# Design review: a minibinder against a Campylobacter DNA protection protein

The target was the DNA starvation/stationary phase protection protein from Campylobacter, or possibly one domain of it.

Target sequence: MDAVVKQLNKIQAEAHAFYVAFHDYHWNVKGMQFYSIHEYTEHAYDDMGDLFDDMAERALTIGGKPLISIDEIVKAGKDAPVEAKGDYTADAVLVNMQKAYEHLKAEFIKLEEVAEKACDQTTVAMAQEGYAKLEKSLWMLRQVLSK

Its site was a mostly helical surface, with aromatic and aliphatic side chains among polar and charged ones. The binder was a 76-residue helical minibinder.

Starting sequence: SELAKELEKIIMDAMIAEQRVMDKYKPQIEQAKRSGDTKLAAKLYAEMKGIIGQMEADLRPIVADYRARIAAQAAQ

Nothing here was measured, and all structures and outcomes were computed predictions. Each round mutated the best design so far, and mutations were carried forward only where stated.

## Round 1

I to L at position 11 and Q to H at position 19, placed in the starting design, shifted predicted binding unfavorably. Both lay in the binder's first helix. Neither design could be placed reliably on the target, so contacts offered no explanation.

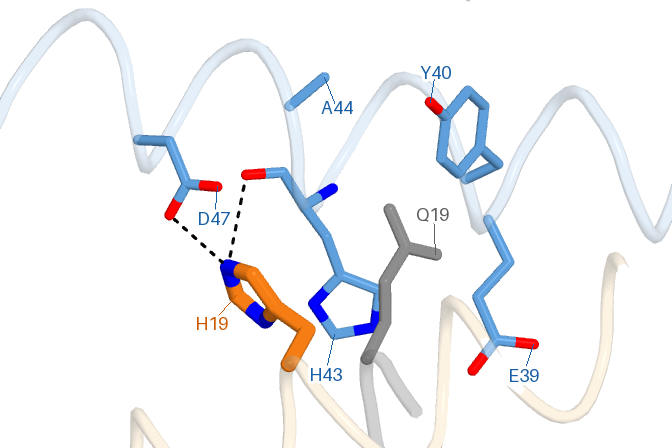
Q to H at position 19 near target Y40, H43 and D47, with the old side chain gray, the new one orange and target residues blue. These views use one predicted model apiece and draw its polar contacts as dashes; the description keeps to bonds found in a majority of the models.

## Round 2

I to A at position 16 with Q to I at position 19 seemed to diminish predicted affinity. The pair trimmed one hydrophobic side chain in the first helix and put another in place of an amide. How the binder sat remained uncertain.

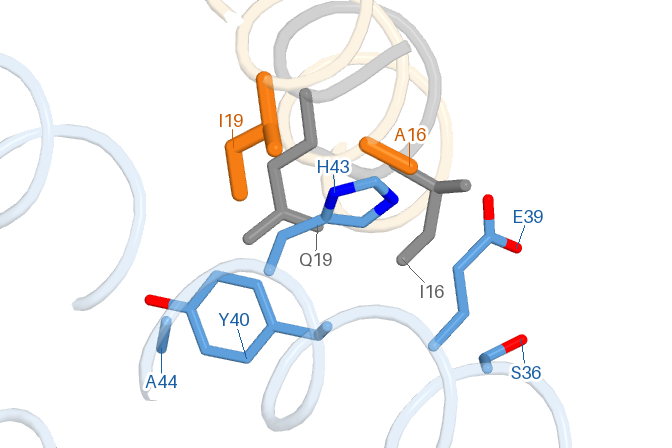
Q to I at position 19 and I to A at position 16, near target S36, E39, Y40 and H43.

## Round 3

After E to G at position 8 and R to N at position 67, predicted affinity was about the same. Each helix gave up a charge, but without a dependable complex this said little about either position.

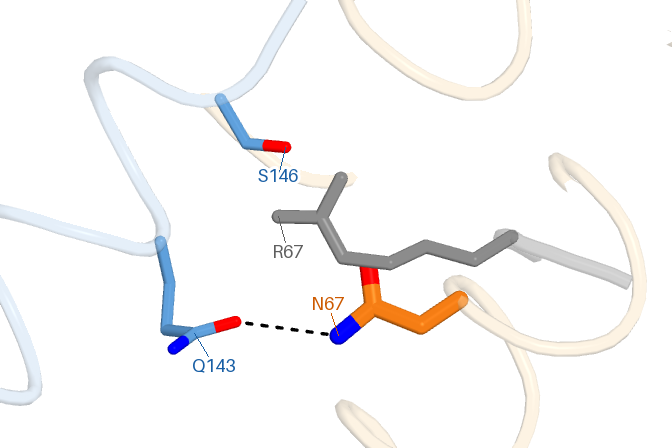
R to N at position 67, with target Q143 and S146.

## Round 4

The variant with E to D at position 8 and R to K at position 20 was predicted to bind less tightly than the starting design. Both first-helix mutations conserved charge while changing reach and shape. No trustworthy contacts were available to explain the decline.

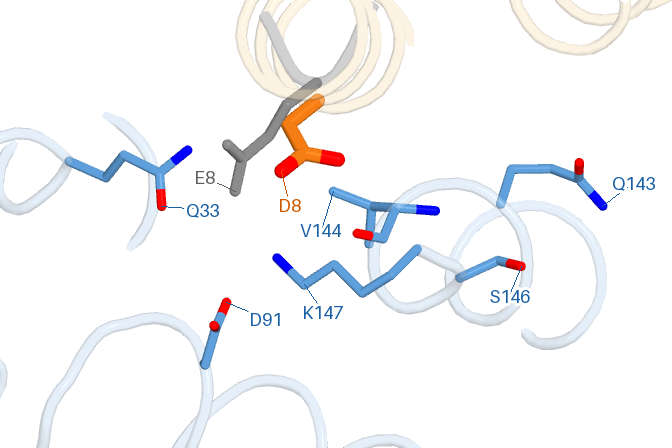
E to D at position 8, with target Q33, D91 and V144.

## Round 5

When R to D at position 67 was introduced alone, modelled binding weakened. The mutation shortened a second-helix side chain and reversed its charge. The binder's placement was still unresolved, so no target partner could be implicated.

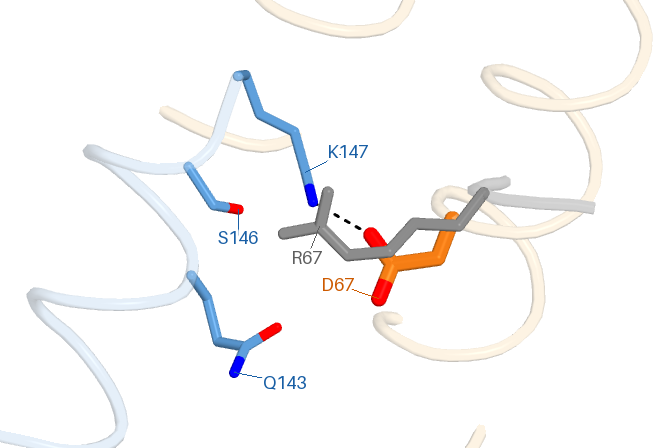
R to D at position 67, with target Q143, S146 and K147.

## Round 6

The effect of M to E at position 22 on predicted binding was strongly positive, and the mutation was carried forward. The binder now had a well-defined placement, in which E22, on the first helix, formed a salt bridge with target K133. That pairing, impossible for methionine, probably outweighed repulsion from nearby target D47.

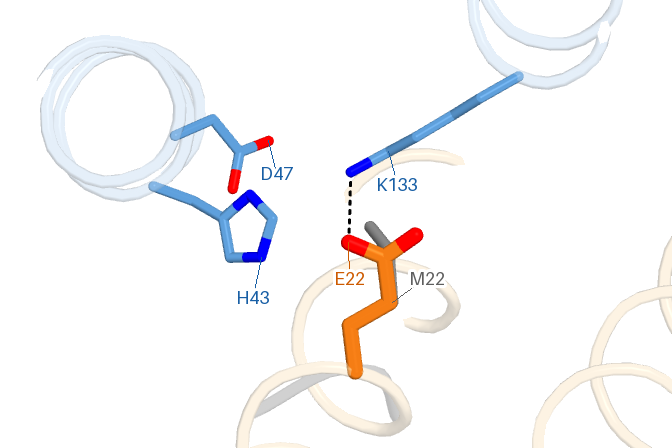
M to E at position 22, with target H43, D47 and K133.

## Round 7

I to K at position 16 and K to Q at position 49 shifted predicted binding very unfavorably. Binder I16 had rested against target S36 and E39, which lysine only grazed, and binder E18 lost contact with target M140. On the second helix, Q49 replaced a like-charge approach to target K136 with a hydrogen bond. That looked helpful, making lost packing the likelier cause, though neither mutation was isolated.

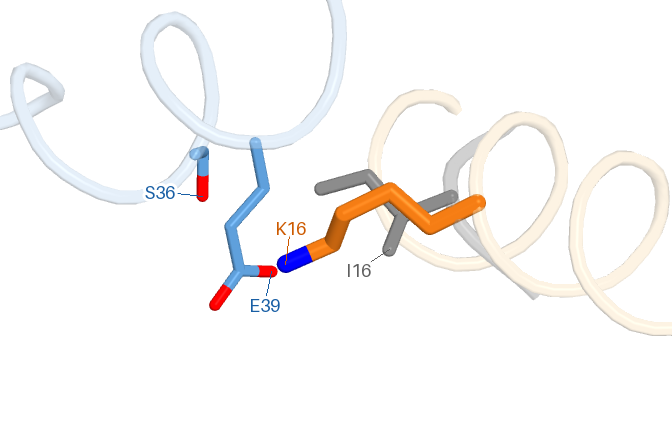
I to K at position 16, with target S36 and E39.

## Round 8

I to L at position 11 with R to E at position 20 seemed to diminish predicted affinity sharply. Leucine retained isoleucine's contacts with target Q143 and V144. Binder R20, however, had formed a salt bridge with target E39, and glutamate set acid against acid, a plausible contributor. Binder Y45 also lost its hydrogen bond to target E129.

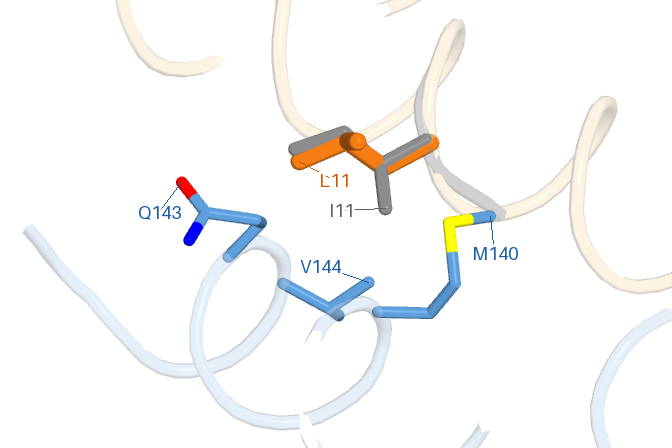
I to L at position 11, with target M140, Q143 and V144.

## Round 9

After M to F at position 12 and R to H at position 20, computed affinity was much lower. Phenylalanine kept methionine's contacts with target S36 and I37 and added Y40, but binder M15 came away from target V144. Histidine touched and hydrogen-bonded to target E39 without the salt bridge. The rigid F12 ring, the missing charge or both could have been responsible.

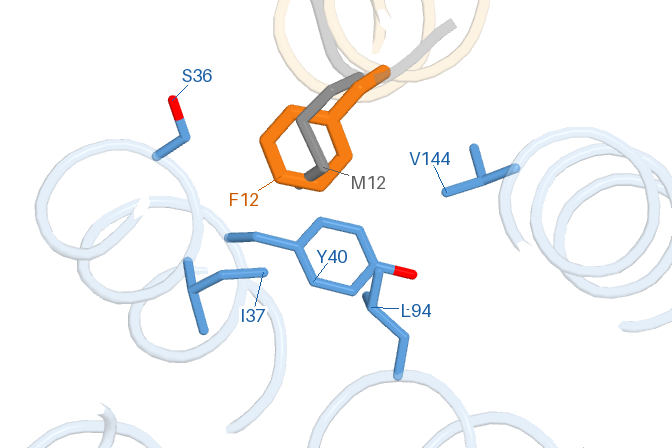
M to F at position 12, with target S36, I37, Y40 and V144.

## Round 10

The variant with I to L at position 16 and Q to N at position 19 was predicted to bind more tightly than the best design so far, and both mutations were kept. Leucine reached target Y40 as well as S36 and E39. The shorter amide gave up glutamine's packing and backbone hydrogen bond with target Y40 but still touched and hydrogen-bonded to H43. Binder M15 lost contact with target L141. Leucine may have taken over the aromatic contact that position 19 released.

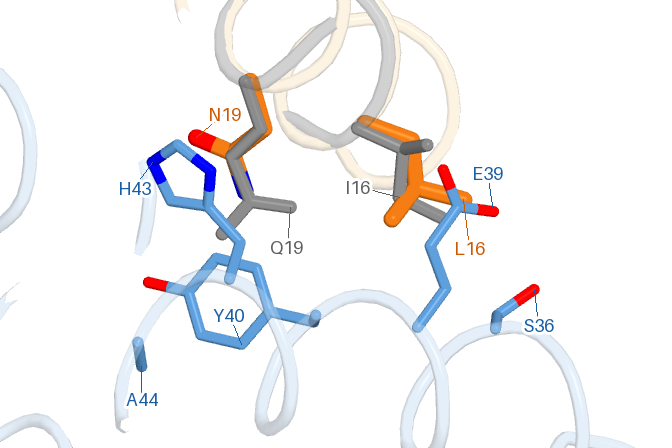
Q to N at position 19 and I to L at position 16, with target S36, E39, Y40 and H43.

## Round 11

When D to L at position 23 and R to F at position 60 were introduced, modelled binding weakened. Binder D23 had hydrogen-bonded to target H43, whereas leucine found no lasting partner. On the second helix, phenylalanine lay against target W139 as arginine had. Binder M15 regained target L141, leaving the missing hydrogen bond as the most evident suspect.

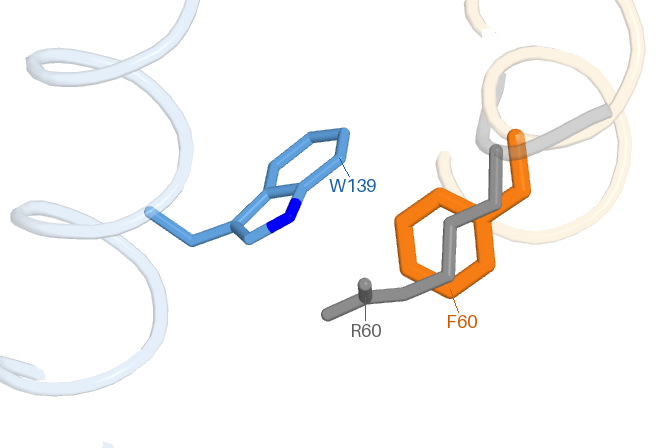
R to F at position 60, with target W139.

## Round 12

The effect of E to S at position 8 on predicted binding was roughly neutral, and the mutation was not kept. Glutamate had hydrogen-bonded to target Q33 while sitting near the like-charged D91. Serine bonded to the backbone of target V144 instead, and binder R67 gained a hydrogen bond to target S146. The exchanges apparently balanced.

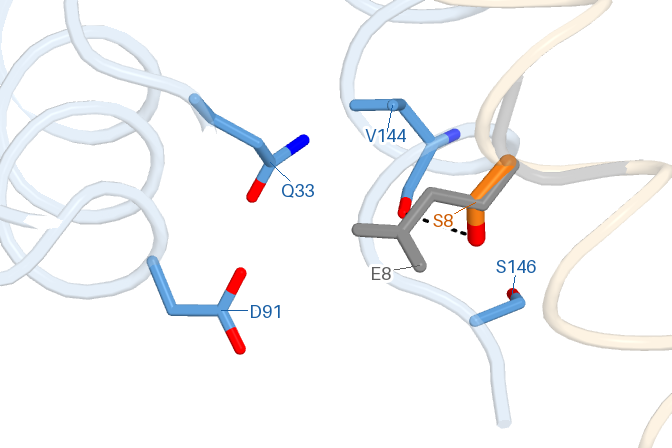
E to S at position 8, with target Q33, D91, V144 and S146.

## Round 13

L to K at position 16 and D to S at position 23 shifted predicted binding very unfavorably. Lysine touched and hydrogen-bonded to target S36 but abandoned E39 and Y40. Serine only brushed target H43, losing aspartate's hydrogen bond, and binder M15 left target V144. As in round 7, lysine appeared a poor substitute for hydrophobic packing, though again it was not tested alone.

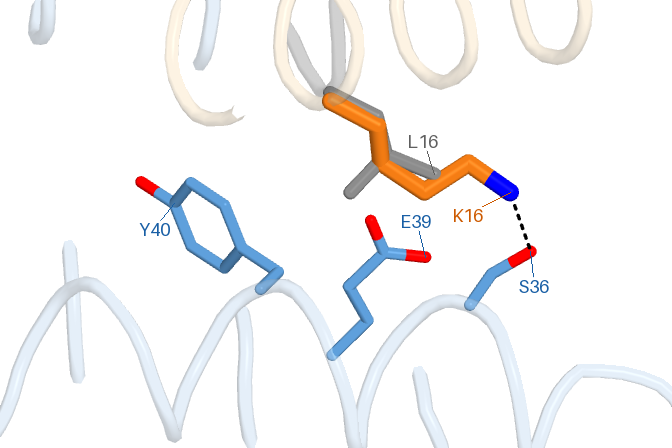
L to K at position 16, with target S36, E39 and Y40.

## Round 14

I to G at position 11 with D to Y at position 23 seemed to diminish predicted affinity greatly. Binder I11 had contacted target Q143 and V144, and binder D23 had bonded to target H43, but the variant could not be positioned reliably. Glycine removed a packing side chain and may have loosened the helix, while tyrosine may have been too bulky.

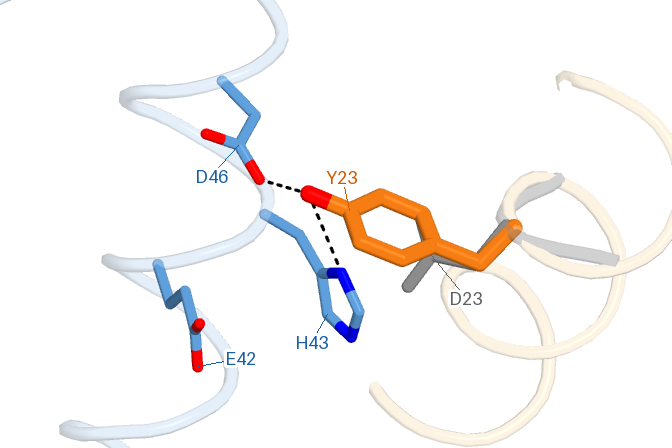
D to Y at position 23, with target E42, H43 and D46.

## Round 15

After E to S at position 8 and I to V at position 11, predicted affinity was higher, and both were carried forward. Serine again left target Q33 and D91, touching V144 and bonding to its backbone. Valine added target M140 to Q143 and V144. Binder M12 gained target V144 and binder M15 gained target L141, although binder R67 lost its hydrogen bonding to target Q143. Since serine alone had been neutral, valine made the difference, at least alongside it, perhaps by letting the helix settle closer.

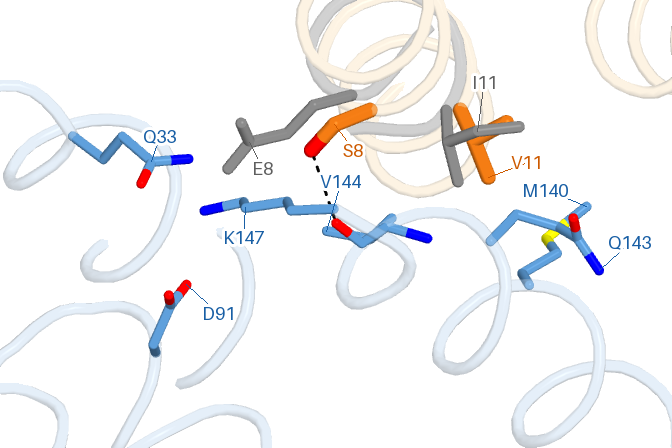
I to V at position 11 and E to S at position 8, with target M140, Q143 and V144.

## Round 16

The variant with V to L at position 11 and E to H at position 22 was predicted to bind far less tightly than the best design so far. Leucine lost target M140, and binder S8 and M12 parted from target V144, suggesting that the larger side chain held the helix off. Histidine still touched target H43 and avoided the repulsion from D47, but lost the H43 hydrogen bond and the K133 salt bridge. A restored bond from binder R67 to the backbone of target Q143 did not compensate.

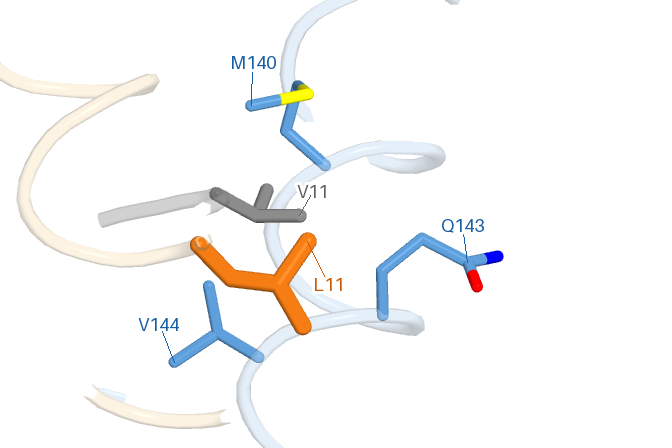
V to L at position 11, with target M140, Q143 and V144.

## Round 17

When L to N at position 59 was introduced alone, modelled binding weakened. This second-helix leucine had leaned on target W139. Asparagine made no persistent contact, and binder R60 lost the tryptophan too. The broad indole ring probably needed a nonpolar partner here.

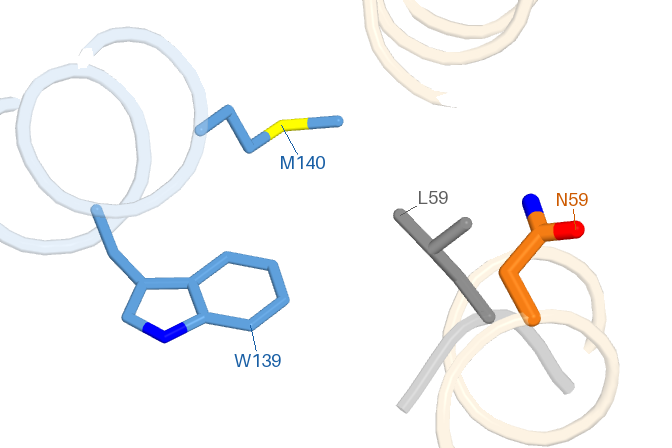
L to N at position 59, with target W139 and M140.

## Round 18

The effect of E to K at position 30 with I to L at position 52 on predicted binding was positive, and both were kept. Neither position had engaged the target consistently. Now K30, on the binder's first helix, formed a salt bridge with target D50, while L52, on the second, skimmed target K136. Binder L7 and S8 gained contacts with target Q143 and K147, respectively. The charge pair seemed the likelier contributor, but was not isolated.

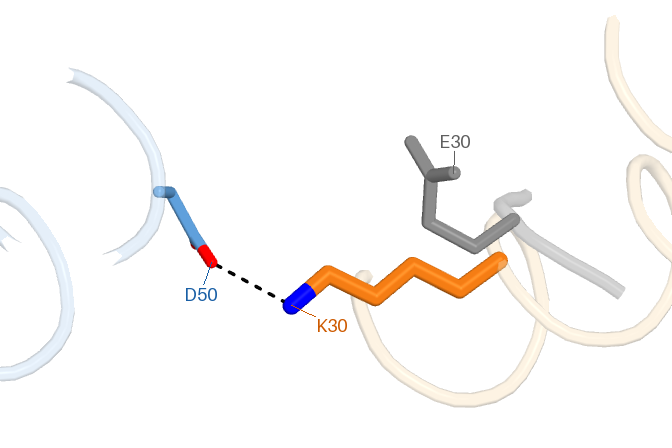
E to K at position 30, with target D50.

## Round 19

D to N at position 23 and R to Q at position 67 left predicted binding about where it was, and neither was kept. Asparagine preserved the hydrogen bond to target H43, suggesting that the bond mattered more than the charge. Position 67 moved its hydrogen bond from target S146 to Q143.

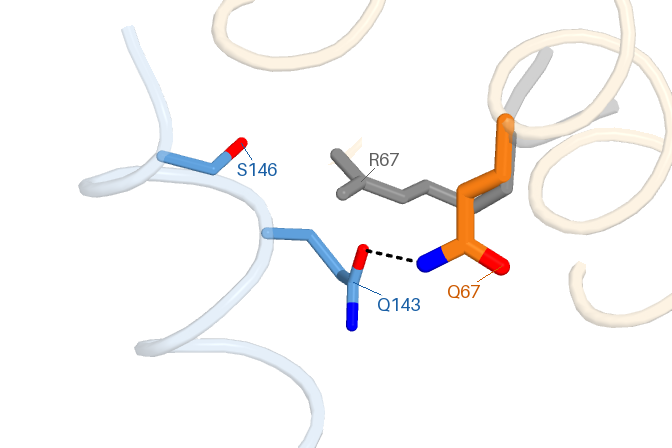
R to Q at position 67, with target Q143 and S146.

## The best design and what the target favored

The best design overall came from round 18. It carried S8, V11, L16, N19, E22, K30 and L52, had a confidently modelled interface, and was predicted to bind far better than the start.

Final sequence: SELAKELSKIVMDAMLAENRVEDKYKPQIKQAKRSGDTKLAAKLYAEMKGILGQMEADLRPIVADYRARIAAQAAQ

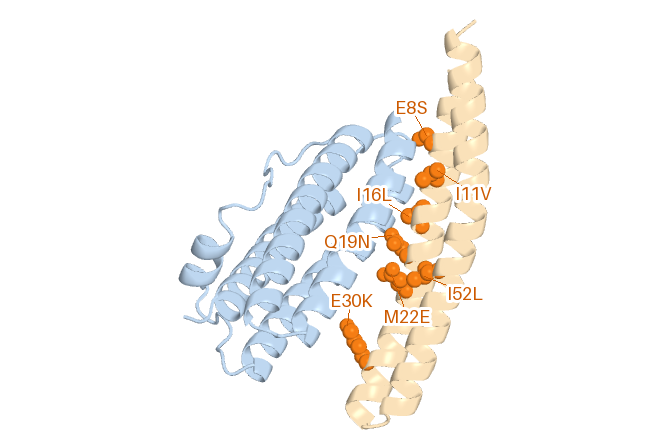
The final complex, with the target pale blue, the binder pale orange and side chains that differed from the start as orange spheres.

The predictions favored a hydrophobic first-helix face, with binder V11, M12, M15 and L16 covering the target surface around I37, Y40, M140 and V144. Valine fitted best at position 11, accompanied by a serine at 8 that bonded to the target backbone. On the second helix, binder L59, R60 and V63 covered target W139, and position 59 preferred its nonpolar side chain.

Farther along the first helix, the predictions favored matched polar groups. An acid at position 22, facing target K133, gave the only large gain. Binder positions 19 and 23 supplied short hydrogen-bonding side chains for target H43. Binder R20, K26 and K30 paired with target E39, D47 and D50, while binder E18 and E56 met target K136.

The predictions disfavored asparagine at position 59 and, in the starting design, aspartate at 67. Paired mutations gave less certain grounds for avoiding leucine or glycine at 11, phenylalanine at 12, lysine or alanine at 16, replacements for arginine at 20, and side chains at 22 or 23 that gave up the polar bonds to target K133 or H43.